Fitting an antibody Fv to an AlpA family phage regulatory protein

The site on this AlpA family phage regulatory protein from Spongiibacter poses a problem of mixed chemistry. A helix lined with hydroxyl and acidic groups lies between proline-containing loops, with arginine and lysine close by. An antibody must cover the nonpolar patches while finding partners for the polar groups it buries. All structures and binding changes described here come from computation, not experiment.

Target sequence: MPEREILNREEVAALLGIAPQSLTNRIARGGPFPPYRELSPRCRVWLRSDVESWISTMPKRASASRKARNFRAAR

Starting antibody: VH: QVQLQESGPGLVKPSQTLSLTCTVSGYSITSVASWNWIRQHPGKGLEWIGYILSAGLTSYNPSLKSRVTISRDTSKNQFSLKLSSVTAADTAVYYCARRHRDDDYWGQGTLVTVSS VL: DVVMTQSPLSLPVTLGQPASISCRSSQSLVLIEGLNFLEWFQQRPGQSPRLLIYGASNRASGVPDRFSGSGSGTDFTLKISRVEAEDVGVYYCYQTYKSPYTFGQGTKLEIK

Residues are numbered sequentially along each chain, not by an antibody convention. At the start, heavy-chain CDR-H2 lies against target P35, R37 and D50, CDR-H3 meets target S56 and K60, and the light chain covers the loops around target P32 and P59. Each variant makes one swap in the parent, the best design up to that point.

1. Heavy-chain H100N replaces a CDR-H3 histidine that rests against target S56. The modelled interaction gets stronger, and this variant becomes the parent. The asparagine hydrogen-bonds to S56, and heavy-chain V32 gains contact with target S53. The histidine ring may fit this polar helix face less comfortably than a ring-free side chain does.

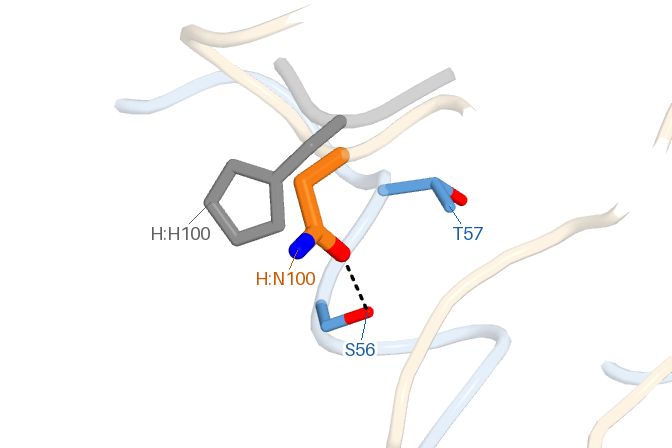
Heavy-chain H100N beside target S56 and T57, with the old side chain in gray, the new one in orange and target residues in blue. Dashes in these pictures mark polar contacts in a single prediction; the description keeps to bonds found in a majority of the models.

2. In CDR-H2, heavy-chain S54 hydrogen-bonds to target S53 and the backbone of target S49. With S54R, the modelled interaction strengthens, and the swap is carried forward. The arginine lies against S49, while the backbones of heavy-chain R54, G56 and L57 all gain hydrogen bonds to target D50. No salt bridge appears, so the benefit probably comes from how the loop settles around that carboxylate.

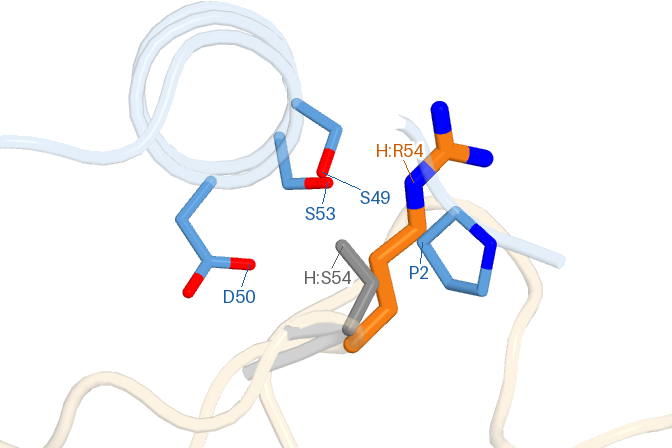
Heavy-chain S54R with target P2, S49, D50 and S53.

3. Heavy-chain G56S adds a side chain to a glycine whose backbone bonds to target D50. The modelled interaction becomes much weaker. The serine only grazes target R37, and positions 54 and 56 both lose their backbone bonds to D50. Glycine can adopt backbone angles that are costly for other residues, and this turn may depend on them.

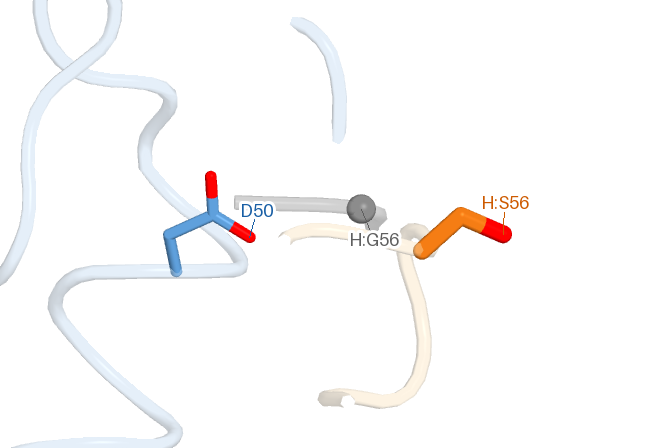
Heavy-chain G56S near target D50.

4. Heavy-chain T58 makes only a glancing contact with target P35. Swapping it for isoleucine, T58I, weakens the modelled interaction. The new residue finds no steady partner, and the backbones of heavy-chain R54 and G56 let go of target D50. Threonine may be helping to position the loop despite contributing little direct contact.

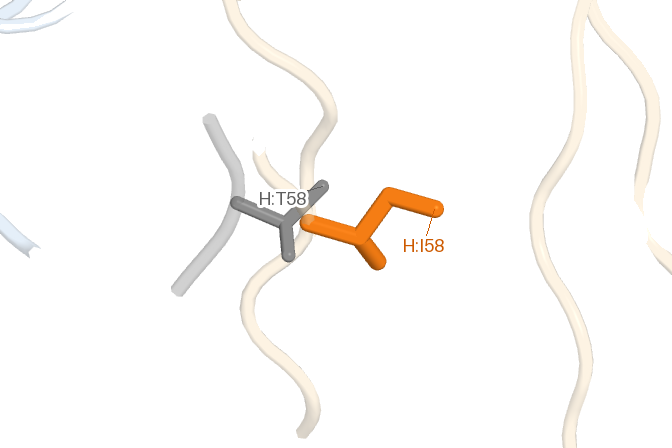
Heavy-chain T58I, with no target residue close enough to be drawn.

5. Heavy-chain R54D reverses the charge of a residue that lies against target S49 and bonds to target D50 through its backbone. The result is a far weaker modelled interaction. No reliable binding arrangement emerges, so new contacts cannot be assigned. Repulsion between the added carboxylate and D50 is a plausible cause.

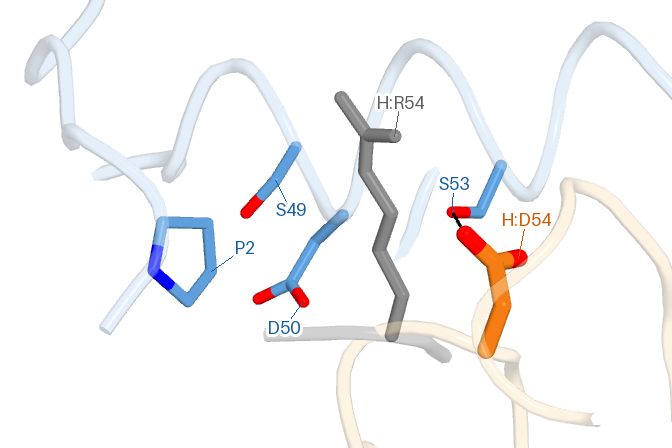
Heavy-chain R54D with target P2, S49, D50 and S53.

6. Light-chain G34R alters a CDR-L1 glycine that shares a backbone hydrogen bond with target A62. The modelled interaction weakens sharply. Arginine touches A62 without preserving the bond, and across the interface heavy-chain R54 and G56 lose their bonds to target D50. Replacing the glycine may reshape CDR-L1 enough to shift the whole antibody.

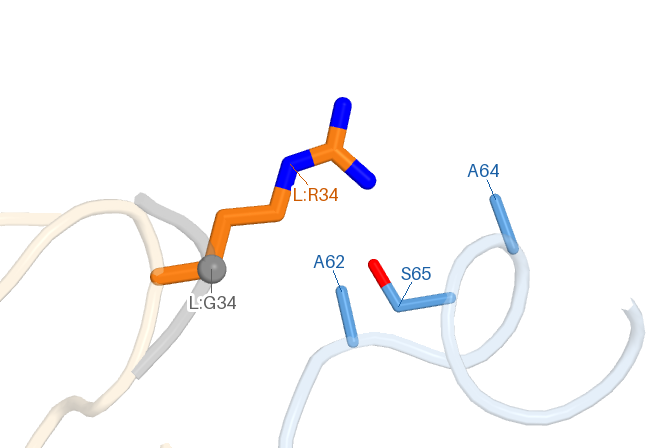
Light-chain G34R beside target A62, A64 and S65.

7. Light-chain L31 sits against target R26 and P32, and L31Q trades it for a polar residue of similar size. The modelled interaction is much weaker, and the antibody's placement becomes uncertain. Leucine likely suits the nonpolar proline ring and the hydrocarbon stretch of the arginine, where an amide would give up water for little return.

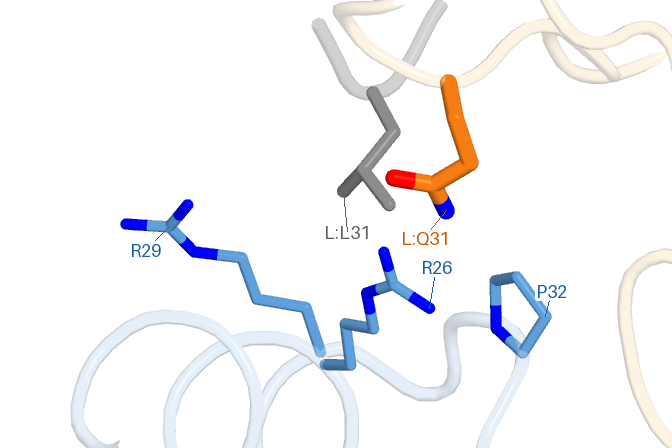
Light-chain L31Q with target R26, R29 and P32.

8. Heavy-chain A55 contacts target L47 and makes backbone hydrogen bonds to target R4 and D50. Adding a hydroxyl through A55S makes the modelled interaction weaker. Serine bonds to target R37 and D50, but the backbones of heavy-chain R54 and G56 release D50, and heavy-chain L53 leaves target P35. The new bonds seem to come at the expense of a better loop arrangement.

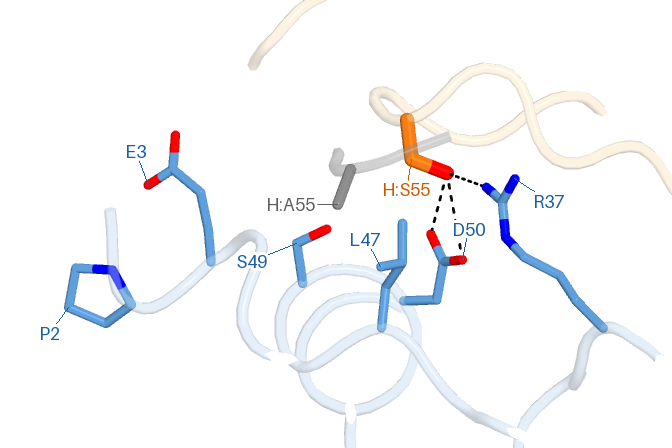
Heavy-chain A55S among target P2, E3, R37, L47, S49 and D50.

9. In CDR-L3, light-chain S99 forms a backbone-to-backbone hydrogen bond with target G30. The S99D variant has a weaker modelled interaction. Aspartate loses that bond and only brushes G30. A small, uncharged side chain may be what allows the backbones to approach closely.

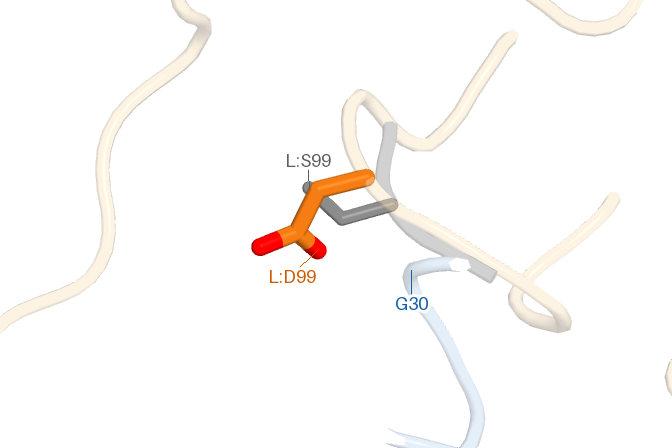
Light-chain S99D next to target G30.

10. Heavy-chain A55D puts an acid in place of the alanine that touches target L47 and bonds to target R4 and D50. Here the modelled interaction weakens greatly, and no dependable docking is found. The likely difficulty is a carboxylate crowded against D50 and a nonpolar leucine, which the nearby target arginines apparently cannot offset.

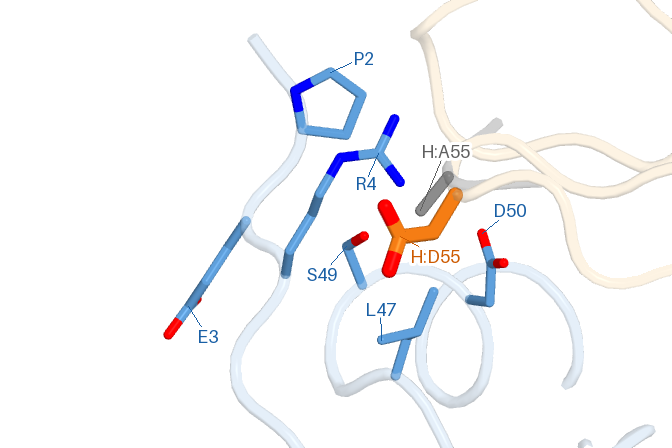
Heavy-chain A55D laid onto the parent's pose, with target P2, E3, R4, L47, S49 and D50.

11. Light-chain S99I places a branched, nonpolar residue where serine's backbone bonds to target G30. A much weaker modelled interaction follows. The bond disappears, isoleucine scarcely reaches G30, and heavy-chain R54 and A55 lose their backbone bonds to target D50. Both acidic and hydrophobic replacements break the G30 bond, suggesting that this spot has little room for anything larger than serine.

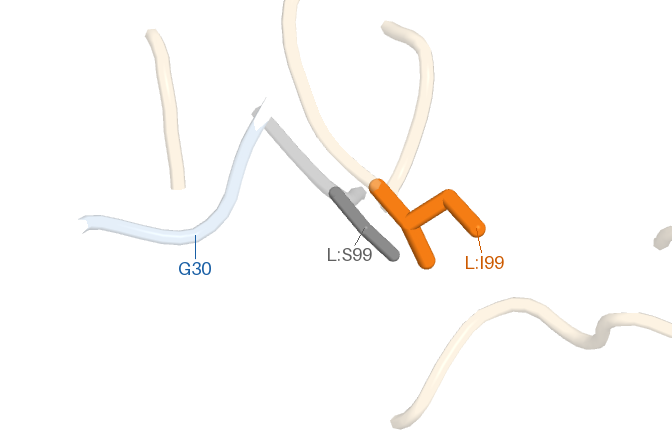
Light-chain S99I next to target G30.

12. Heavy-chain L57 spreads across target P35, Y36, R37, W46, L47 and D50, with a backbone bond to D50. Shortening it through L57T makes the modelled interaction stronger, and this variant is the new parent. Threonine keeps the backbone bond and the contacts with P35 and Y36, and adds a side-chain hydrogen bond to D50. Heavy-chain A55 also gains a backbone bond to R37. Giving the carboxylate a hydroxyl partner appears to be worth more than leucine's broader reach.

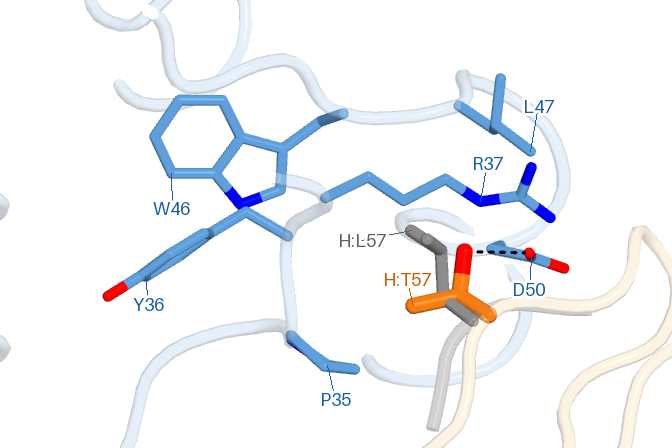
Heavy-chain L57T with target P35, Y36, R37, W46, L47 and D50.

13. Heavy-chain V32Y enlarges a CDR-H1 residue that touches target S53. The modelled interaction is about the same, so the parent stays. Tyrosine lies against target E52 and S53, hydrogen-bonds to E52, and bonds to target S56 through its backbone. These added contacts do not explain the flat result, although bonds at an exposed edge often just replace bonds to water.

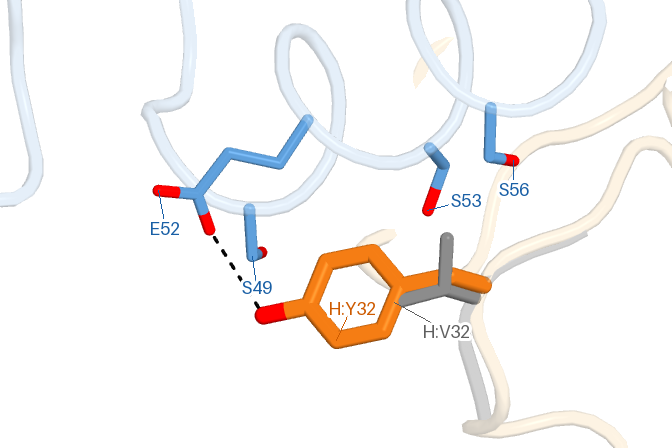
Heavy-chain V32Y beside target S49, E52, S53 and S56.

14. Heavy-chain R101 hydrogen-bonds to the backbones of target I55, S56 and M58 and runs along target P59 and K60, close to the lysine's like charge. R101K leaves the modelled interaction essentially unchanged and is not kept. Lysine retains the backbone bond to S56 and touches target T57, while light-chain Y54 and N58 pick up contacts with K60. Those gains may balance the loss of arginine's other bonds.

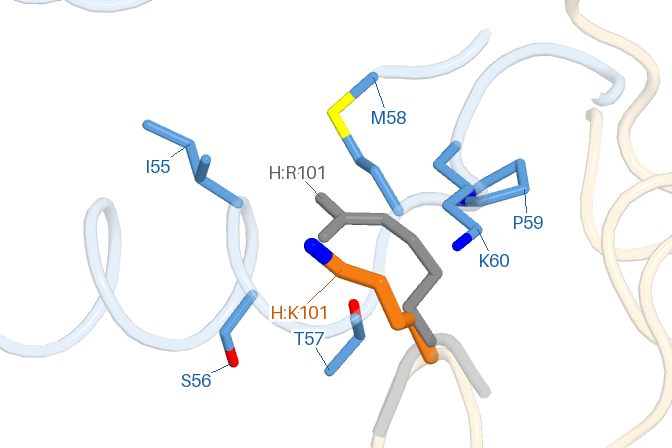
Heavy-chain R101K along target I55, S56, T57, M58, P59 and K60.

15. Light-chain N36P changes a CDR-L1 residue in faint contact with target P59. Little happens to the strength of the modelled interaction, and the parent is retained. Proline makes the same faint contact, while light-chain I32 and E33 lose touch with target R61. Those R61 contacts may therefore contribute little.

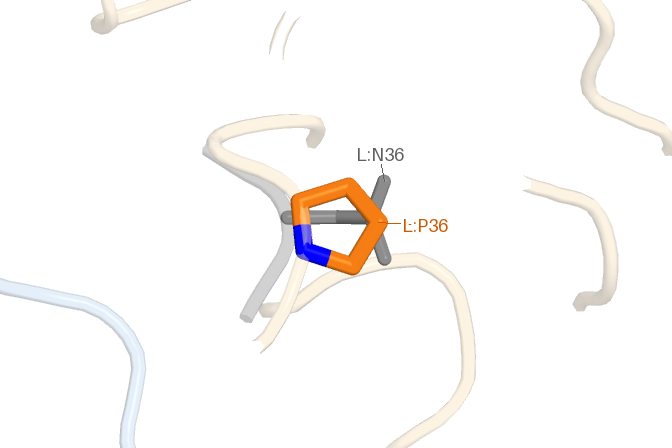
Light-chain N36P, with no target residue near enough to be shown.

16. Heavy-chain N100K replaces the asparagine that hydrogen-bonds to target S56. The modelled interaction holds roughly steady, and asparagine stays. Lysine only skims target S56 and T57, so the hydrogen bond seems dispensable. The earlier gain at this position may have owed more to removing histidine than to adding an amide.

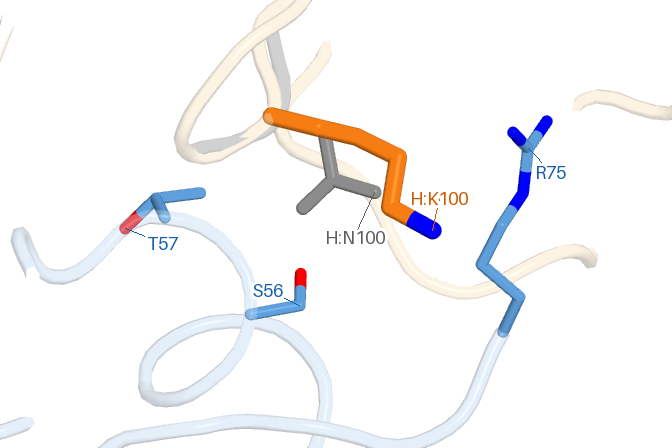
Heavy-chain N100K with target S56, T57 and R75.

17. Heavy-chain A55V adds bulk to the alanine whose backbone now bonds to target R37 and D50. This time the modelled interaction gets far weaker. Valine loses those bonds and meets target E3 and S49 instead, while heavy-chain Y51 and L53 come away from target P35. Serine, aspartate and valine all fare worse than alanine, which points to a tight space that suits a methyl group.

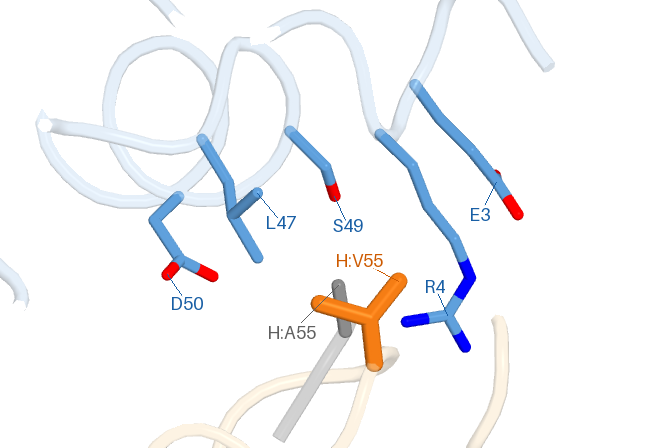
Heavy-chain A55V among target E3, R4, L47, S49 and D50.

18. Heavy-chain R54S restores the original serine in place of the arginine that rests on target S49 and bonds to target D50 through its backbone. There is no clear change in the modelled interaction, and the parent stands. Serine keeps the D50 backbone bond and hydrogen-bonds to target S49 and S53. With heavy-chain T57 present, the loop may hold its position without the help arginine gave earlier.

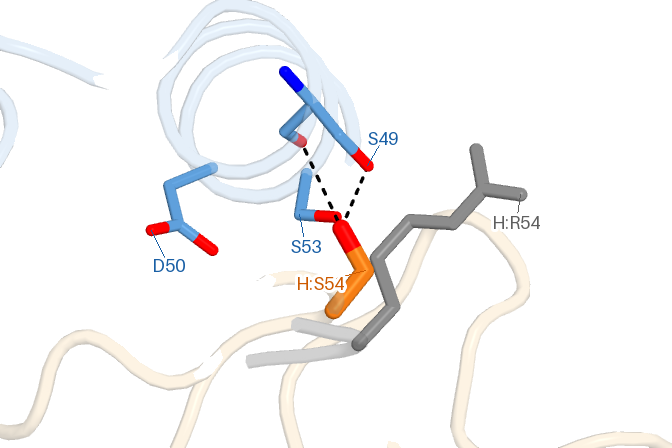
Heavy-chain R54S with target S49, D50 and S53.

The best design overall is variant 12, which carries heavy-chain H100N, S54R and L57T with an unchanged light chain. Its modelled interaction is much stronger than that of the starting antibody, and its interface is predicted with confidence.

Final antibody: VH: QVQLQESGPGLVKPSQTLSLTCTVSGYSITSVASWNWIRQHPGKGLEWIGYILRAGTTSYNPSLKSRVTISRDTSKNQFSLKLSSVTAADTAVYYCARRNRDDDYWGQGTLVTVSS VL: DVVMTQSPLSLPVTLGQPASISCRSSQSLVLIEGLNFLEWFQQRPGQSPRLLIYGASNRASGVPDRFSGSGSGTDFTLKISRVEAEDVGVYYCYQTYKSPYTFGQGTKLEIK

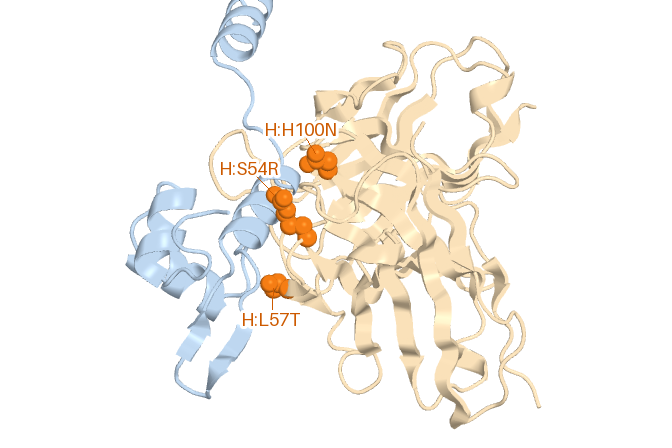
The whole final complex, with the target in pale blue, the antibody in pale orange and side chains that differ from the start as orange spheres.

Above all, the predictions favor a CDR-H2 loop that wraps target D50 in hydrogen bonds from the backbone of heavy-chain residues 54 to 57. That arrangement does best with alanine at 55, glycine at 56, and threonine at 57 to add a hydroxyl. Threonine is preferred over isoleucine at 58, and either arginine or serine serves at 54 once T57 is present. Heavy-chain Y51 and L53 cover the neighboring target P35.

On the light chain, the predictions favor nonpolar L31 against target R26 and P32, glycine at 34, and a small serine at 99 near target G30. Light-chain L35, F37 and Y97 also cover the target's prolines, though they were not varied. There is more freedom at light-chain 36 and along the target helix, where heavy-chain 32 accepts valine or tyrosine, 100 accepts asparagine or lysine, and 101 accepts arginine or lysine.

The changes to avoid are acids beside target D50, extra bulk in the CDR-H2 turn or at light-chain 34 and 99, and a polar replacement for light-chain L31. For this target, the predictions favor preserving the close backbone fit over simply adding contacts.